The FeS cluster biogenesis domain-containing protein from Bacillaceae poses a mixed chemical problem. The site mingles charged side chains, greasy ones and polar backbone, and a binder has to cover the nonpolar parts while making up for the water it strips from the rest. Our binder is a nanobody. All structures and binding effects here come from computation, and none has been measured.

Target sequence: MKLEISQEAAQWYKEELELQANQSLRLFVRYGGVGGLQPGFSLAVKPEQPKEPLTQTSKEEITFYIEEEDSWYFDGHDLTVKYDASLDEPSFDYNETA

Starting nanobody: QVKLEESGGGLVQAGGSLRLSCAASGSSVTFLKAGWFRQAPGKEREFVADILFFDGSTYYADSVKGRFTIYRDNYKNTVYLQMNSLKPEDTAVYYCNADSERIHVSYWGQGTQVTVSS

In silico complex, binder last:
């Protein structure tokens, strides 16, 4: 699976969480929330050091990554993290892997 | 920006009580749940308690069941941890955590020190 993040979304997280250069931000599967790929679950983000990353990308000097233990959630989809200007917040787009 | 601010920590004798408070400020954000973790020197951060916002369900680590109570004030956007029958083993920095429902962020406070002396 592939992880992409727009510069605007990365900047939003950097400012919201007051991240320093070279920090890592994990996208992880949580119970509940809205807008998730699978019923009853959604993604959330938190500052955390990688242990066994499935995929990662760097933007704004921050490493965004997904851990191998969460791979089951994506089931043939890639993730693009975009910025929604109308809501002034990030959004997650799940796209089937070709 | 959402900020979590803990208060109510301090020094207390074994057998005593403290109440921790966690107040959220900043942007209007709907939370899925909030709770408390703690970290003693040289140890990993461990779960203490949480409360789910949609139905008020509470969950506790085994080490604190019967002694600690988590509850919230629906009108003040504040979550409390009542800690009774404190033991020296409860000495730690206590962190408030709240998970947003929509904006996909797990927020953490700066921590408040709780020290329980024998």
């Amino acid at each position: 699976m592939k992880l992409e993040i727009s510069q605007e979304a990365a900047q939003w997280y950097k400012e919201e969480l007051e991240l320093q250069a070279n920090q890592s931000l994990r996208l992880f599967v949580r119970y509940g929330g809205v807008g998730g790929l699978q019923p009853g679950f959604s993604l959330a983000v938190k500052p955390e050091q990688p242990k066994e990353p499935l995929t990662q990308t760097s933007k704004e000097e921050i490493t965004f990554y997904i851990e191998e233990e969460d791979s089951w959630y994506f089931d043939g989809h890639d993730l693009t993290v975009k910025y929604d200007a109308s809501l002034d917040e990030p959004s997650f787009d799940y796209n089937e892997t070709a | 920006q959402v900020k979590l601010e803990e208060s109510g920590g301090g020094l207390v004798q074994a057998g005593g009580s403290l109440r921790l408070s966690c107040a959220a400020s900043g942007s209007s954000v709907t939370f899925l749940k909030a709770g408390w973790f703690r970290q003693a020197p040289g140890k990993e951060r461990e779960f203490v308690a949480d409360i789910l916002f949609f139905d008020g369900s509470t969950y506790y680590a085994d080490s604190v069941k019967g002694r600690f109570t988590i509850y919230r004030d629906n009108y003040k956007n504040t979550v409390y941890l009542q800690m009774n029958s404190l033991k020296p083993e409860d000495t730690a920095v206590y962190y408030c955590n709240a998970d947003s429902e929509r904006i996909h962020v797990s927020y953490w406070g700066q921590g408040t020190q709780v020290t329980v002396s024998s």

Numbering runs sequentially along each chain, without an antibody scheme. Residues belong to the nanobody unless marked as the target's. Each variant is built from and compared with the baseline, the best design so far.

Problem: In the CDR3 loop, R102 forms a salt bridge with target E89, while H104 hydrogen-bonds to the backbone of target L43 and V45 and leans on target F92. What follows from R to N at position 102 and H to V at position 104?

Solution: The variant scores below the baseline and has no reliable binding geometry. Losing a charge or a polar ring could be responsible.

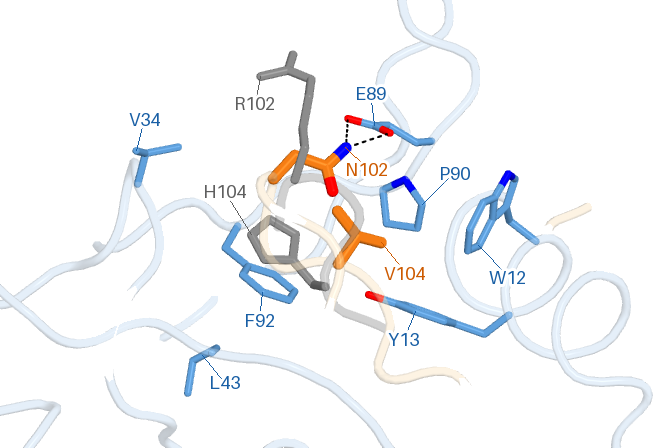
R to N at 102 and H to V at 104 near target L43, E89 and F92, with old side chains gray, new ones orange and target residues blue. These views use one predicted model apiece and draw its polar contacts as dashes; only those that persist from model to model count as bonds in the text.

Problem: D99 in CDR3 only grazes target R30. What does D to E at position 99, one carbon longer, do?

Solution: The modelled interaction gets weaker. The complex is too uncertain to show why.

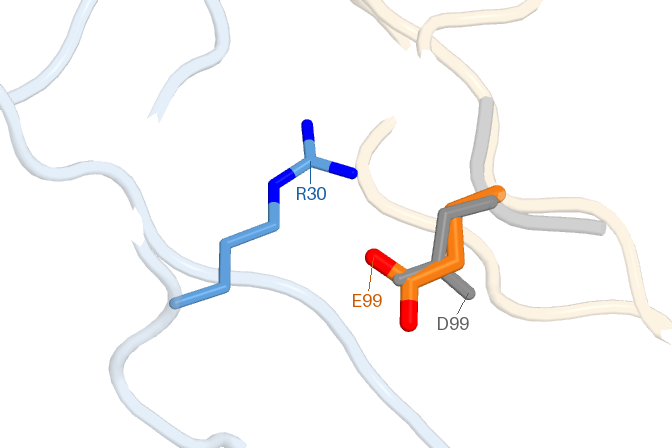
D to E at 99 beside target R30.

Problem: Y107 in CDR3 rests against target E16 and hydrogen-bonds to it. How does Y to W at position 107 fare?

Solution: It is inferior by the score, with no dependable placement. The larger ring may fit poorly in this setting.

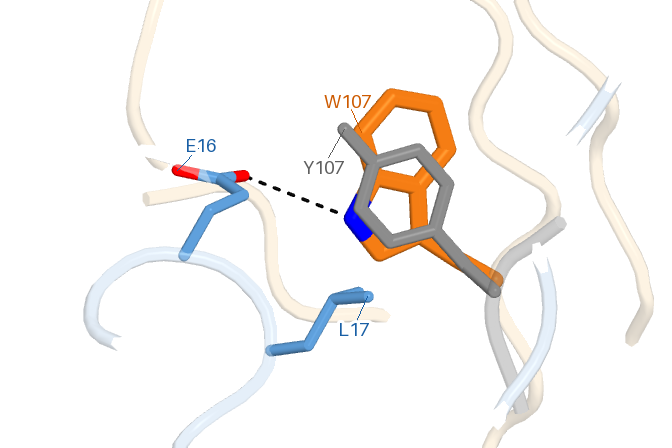
Y to W at 107 with target E16 and L17.

Problem: L52 in CDR2 makes no lasting contact with the target. What happens with L to W at position 52?

Solution: The modelled interface improves, and W52 joins the baseline. It lies against target Y31, and R102 gains contact with target V34. The broad indole probably spans a gap that leucine cannot.

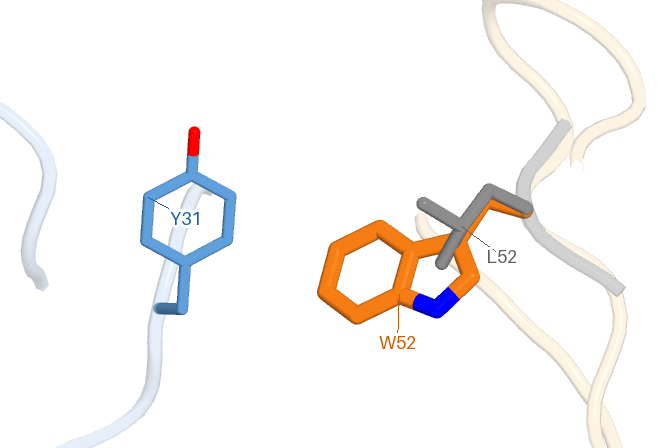
L to W at 52 beside target Y31.

Problem: H104 bonds to target L43 through its side chain and target V45 through its backbone. What about H to V at position 104 alone?

Solution: The variant scores far below the baseline and cannot be placed with confidence. Valine's side chain cannot hydrogen-bond, which suggests that this position needs a polar group.

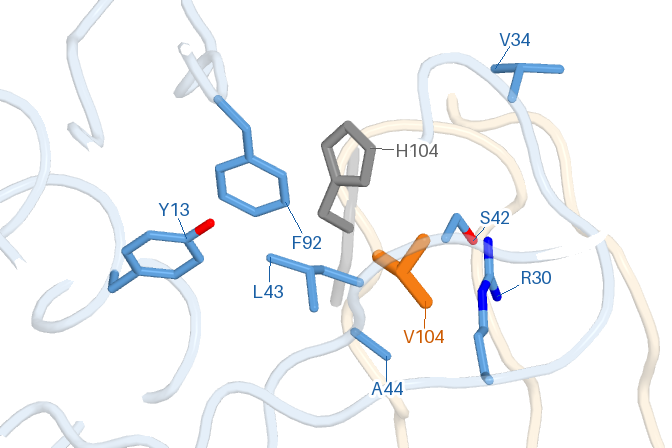
H to V at 104 among target Y13, L43 and F92.

Problem: L32 in CDR1 covers target R30, G32 and G33, and the backbone of S100 in CDR3 bonds to target R30. What comes of L to T at position 32 with S to K at position 100?

Solution: The modelled interface deteriorates sharply, leaving no trustworthy pose. Reduced packing or a lysine near the target's arginine could each contribute.

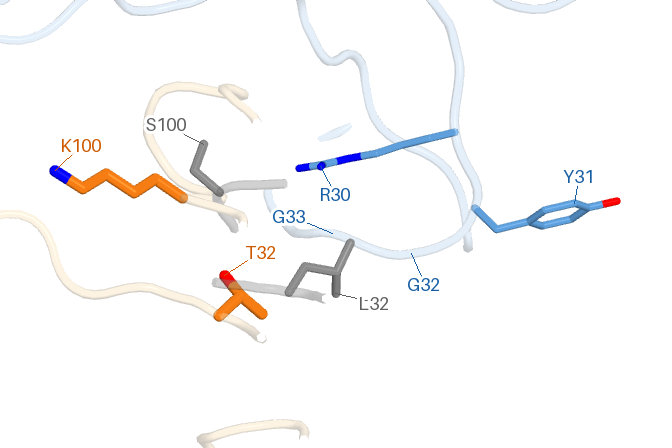
L to T at 32 and S to K at 100 near target R30, Y31, G32 and G33.

Problem: H104 touches target L43, V45 and F92. How does H to N at position 104 compare?

Solution: The two score about level, so the baseline keeps histidine. N104 retains target V45 and F92 but bonds to target R30 in place of L43, while E101 loses its packing on target V34. A polar amide apparently substitutes where valine cannot.

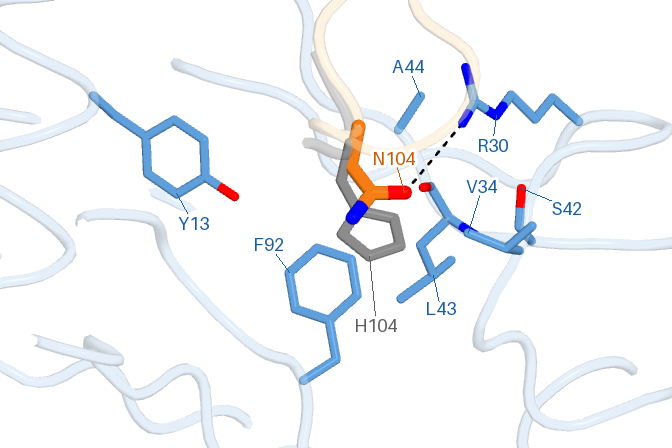
H to N at 104 among target R30, L43 and F92.

Problem: D99 brushes target R30, and H104 bonds to the target's strand at L43 and V45. What if D to E at position 99 accompanies H to N at position 104?

Solution: The modelled interaction gets stronger, and both mutations are kept. E99 forms a salt bridge with target R30, to which N104 also hydrogen-bonds. Since asparagine alone is neutral, glutamate's reach probably supplies the gain. Its earlier loss suggests that it needs N104, W52 or both.

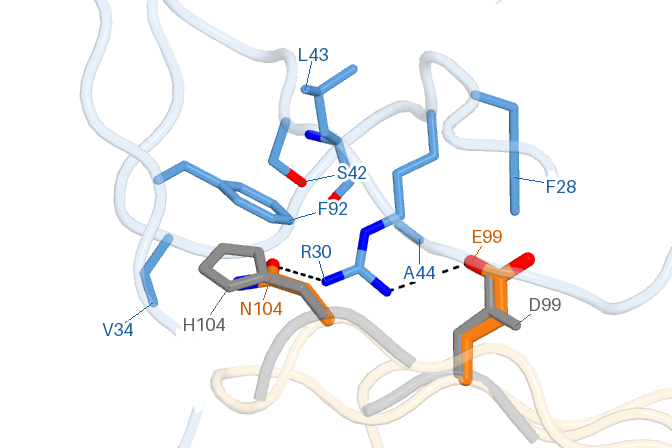
D to E at 99 and H to N at 104 around target R30 and F92.

Problem: S100 holds target R30 through its backbone. What is the effect of S to G at position 100?

Solution: Glycine is superior by the score and enters the baseline. The backbone bond survives, I103 gains contact with target E89, and N104 switches from target R30 to target Y13 and L43, though Y107 leaves target L17. Glycine's flexibility may let the loop settle differently.

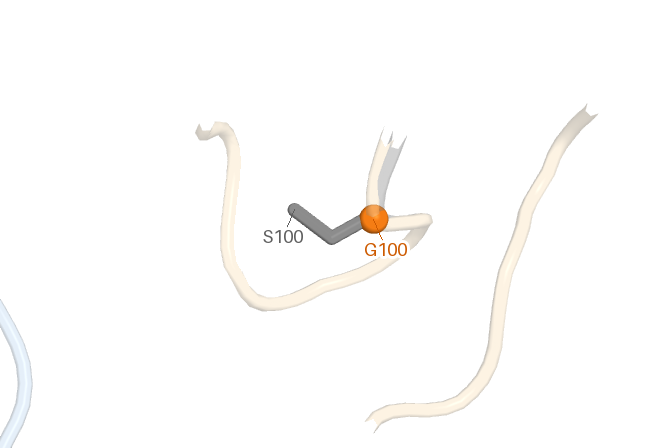
S to G at 100, with no target residue near enough to draw.

Problem: W52 meets target Y31, E99 pairs with target R30, and R102 touches target V34 and pairs with target E89. What results from W to F at position 52, E to D at position 99 and R to T at position 102?

Solution: The modelled interaction gets much weaker. F52 and T102 preserve the packing, but both salt bridges disappear and neighbouring contacts loosen. Lost charge pairing is the likely cost, though no single mutation can be blamed.

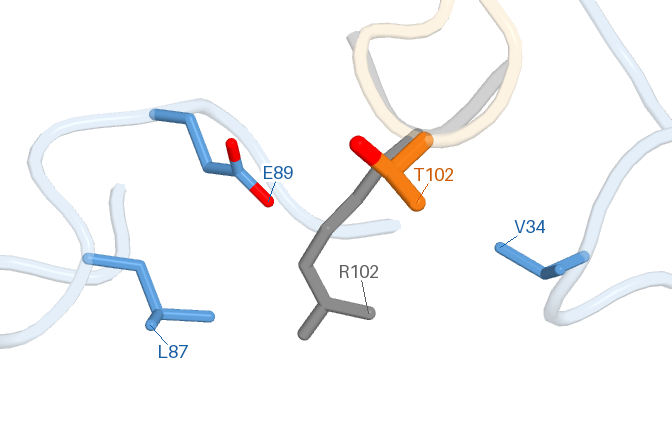
R to T at 102 near target V34, L87 and E89.

Problem: The backbone of E101 in CDR3 bonds to target R30, and R102 pairs with target E89. How do E to W at position 101 and R to H at position 102 perform?

Solution: Together they score below the baseline. W101 adds packing against target G33 and V34, while H102 hydrogen-bonds to target E89. The added surface may not repay the lost salt bridge.

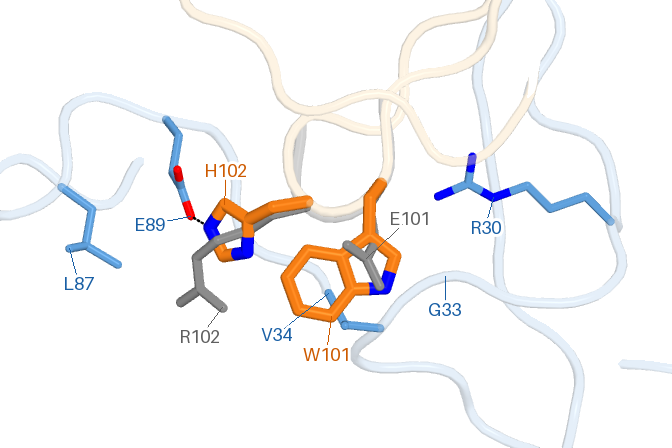
E to W at 101 and R to H at 102 near target G33, V34 and E89.

Problem: L32 sits against target R30 and G32. What does the negative charge of L to D at position 32 do?

Solution: The modelled interface deteriorates. D32 gains a salt bridge with target R30 and a bond to target G33, but E101 lets go of target R30, and N104 of target Y13. Dehydrating the acid and disturbing CDR3 may outweigh the new pairing.

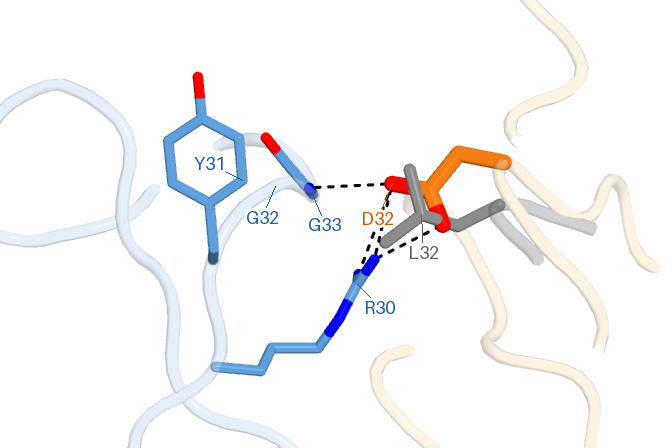
L to D at 32 beside target R30 and G33.

Problem: G100 bonds to target R30, and V105 in CDR3 nestles among target W12, Y13 and L17. What about G to Q at position 100 with V to L at position 105?

Solution: This variant is far inferior by the score, and its pose is uncertain. A stiffer loop or a crowded hydrophobic patch could explain it.

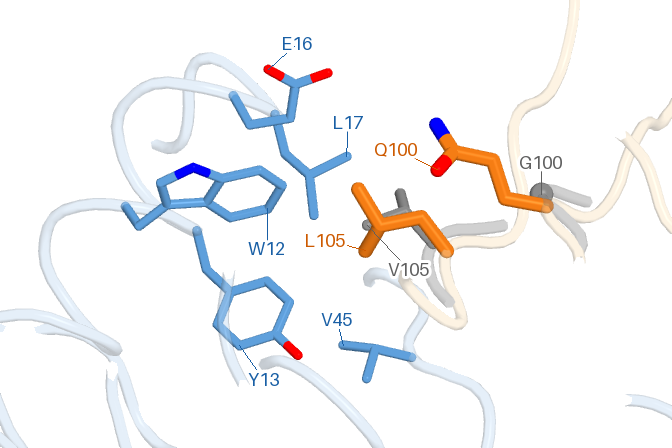
G to Q at 100 and V to L at 105 with target W12, Y13 and L17.

Problem: Y107 offers target E16 both packing and a hydrogen bond. Where does Y to N at position 107 lead?

Solution: It scores far below the baseline, without a credible bound arrangement. Asparagine can still donate hydrogen bonds, so the missing ring's reach and surface probably matter.

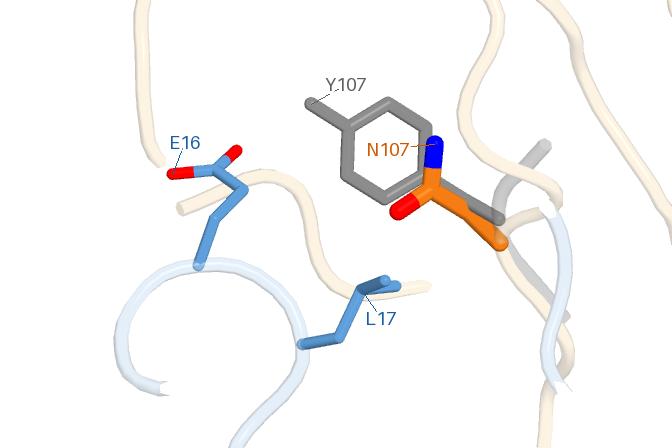
Y to N at 107, laid onto the baseline's pose, near target E16 and L17.

Problem: G100 and E101 bond to target R30 through their backbones, and R102 reaches target V34 and E89. What follows from G to S at position 100, E to T at position 101 and R to S at position 102?

Solution: The modelled interface deteriorates greatly. The backbone bonds persist, but S102 hardly reaches either partner, and N104 swings from target Y13 and L43 back to target R30. This fits a role for both glycine and arginine without separating them.

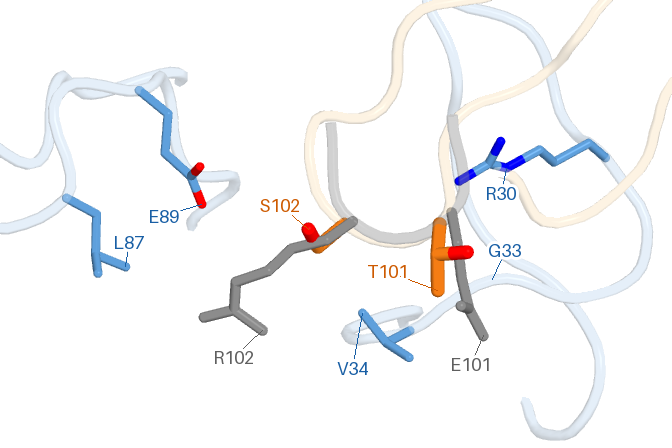
E to T at 101 and R to S at 102 near target R30, V34 and E89.

Problem: S106 in CDR3 touches target F28 and K46 and pairs backbones with target V45, while Y107 bonds to target E16. What happens with S to G at position 106 and Y to F at position 107?

Solution: The modelled interaction becomes far weaker. Both new residues only skim the target, and framework residues Q1 and K3 lose contacts with target E15, E16 and E18. Extra flexibility or the missing hydroxyls may loosen this whole edge.

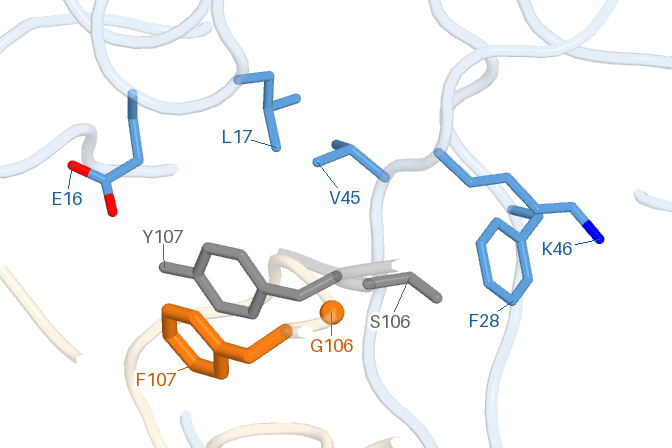
S to G at 106 and Y to F at 107 near target E16, F28 and V45.

Problem: F53 and G56 in CDR2 have no stable target contact, while Y107 engages target E16. How do F to Y at position 53, G to D at position 56 and Y to W at position 107 fare?

Solution: The variant scores above the baseline, and all three mutations carry forward. W107 keeps the packing and hydrogen bond with target E16, and Q1 gains bonds to target E16 and E18. Y53 and D56 still make no steady contact. Tryptophan alone scores lower in the starting design, so its companions or the intervening mutations probably matter.

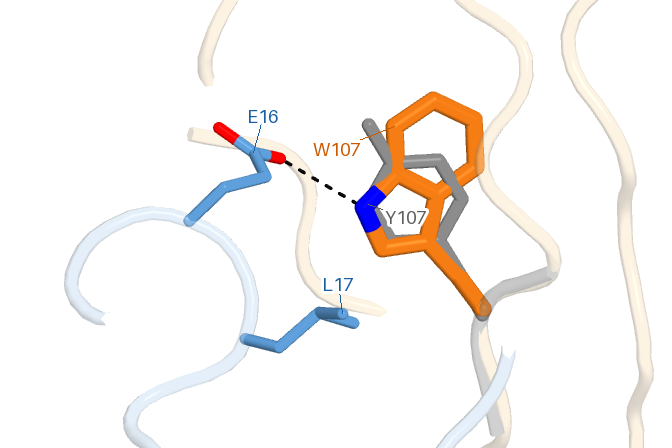
Y to W at 107 beside target E16 and L17.

Problem: E101 bonds to target R30 through its backbone and rests on target V34. What does E to I at position 101 bring?

Solution: It scores far below the baseline. I101 keeps those contacts and adds others at target G33 and V34, while Q1 loses a bond to target E16. The contacts do not explain so large a drop.

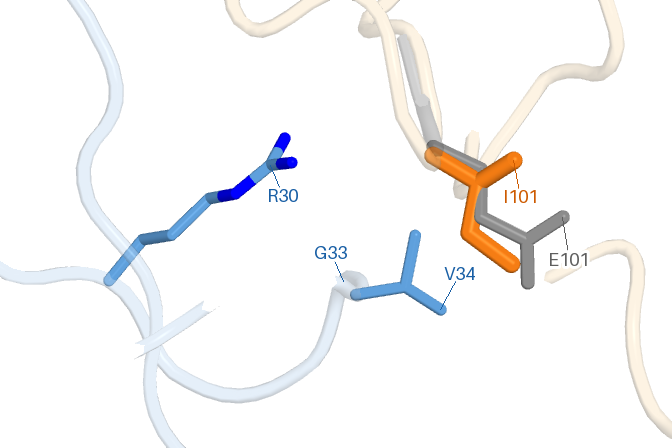
E to I at 101 with target R30, G33 and V34.

Problem: R102 pairs with target E89, and V105 contacts target W12, Y13, L17 and V45. What comes of R to T at position 102 with V to G at position 105?

Solution: The modelled interaction gets much weaker, and no convincing pose emerges. Removing both a charge and a hydrophobic anchor is the likely cause.

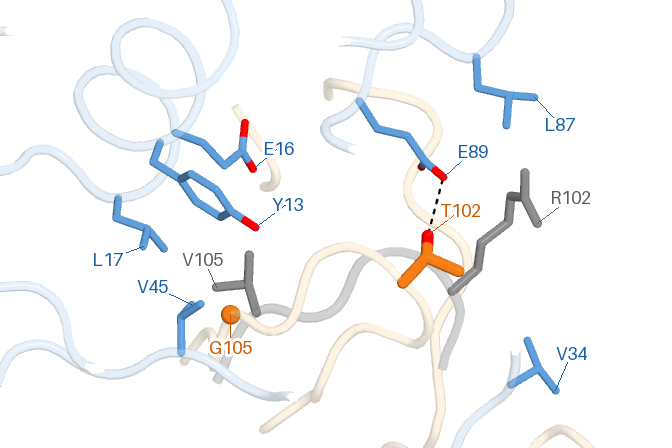
R to T at 102 and V to G at 105 near target Y13, L17, V45 and E89.

The best design carries W52, Y53, D56, E99, G100, N104 and W107. It scores far above the start, with a confidently predicted interface.

Final nanobody: QVKLEESGGGLVQAGGSLRLSCAASGSSVTFLKAGWFRQAPGKEREFVADIWYFDDSTYYADSVKGRFTIYRDNYKNTVYLQMNSLKPEDTAVYYCNAEGERINVSWWGQGTQVTVSS

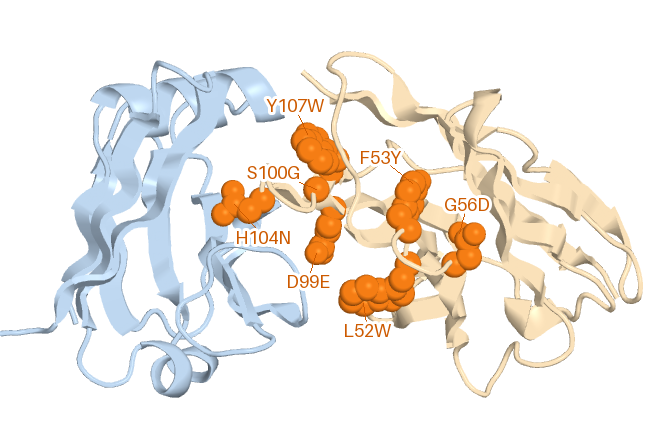
The final complex, with the target pale blue, the nanobody pale orange and its changed side chains as orange spheres.

The predictions favor an interface carried by CDR3. At its centre, V105 meets target W12, Y13 and L17, I103 covers target W12, and the backbones of positions 104 and 106 pair with target V45. Position 104 prefers a polar side chain and position 100 a glycine. Long charged side chains flank this core, with E99, alongside N104, reaching target R30 and R102 reaching target E89.

Around the rim, the predictions favor leucine at 32, tryptophan at 52 against target Y31, and Q1 and K3 beside the target's glutamates. Position 107 suits an aromatic hydrogen-bond donor facing target E16, tyrosine or tryptophan depending on the surrounding sequence. The predictions argue against valine at 104, asparagine at 107, hydrophobic replacements for E101 and combinations that shorten R102 or resize V105. They also caution against chasing contacts, since D32 and I101 both make new ones and still score lower.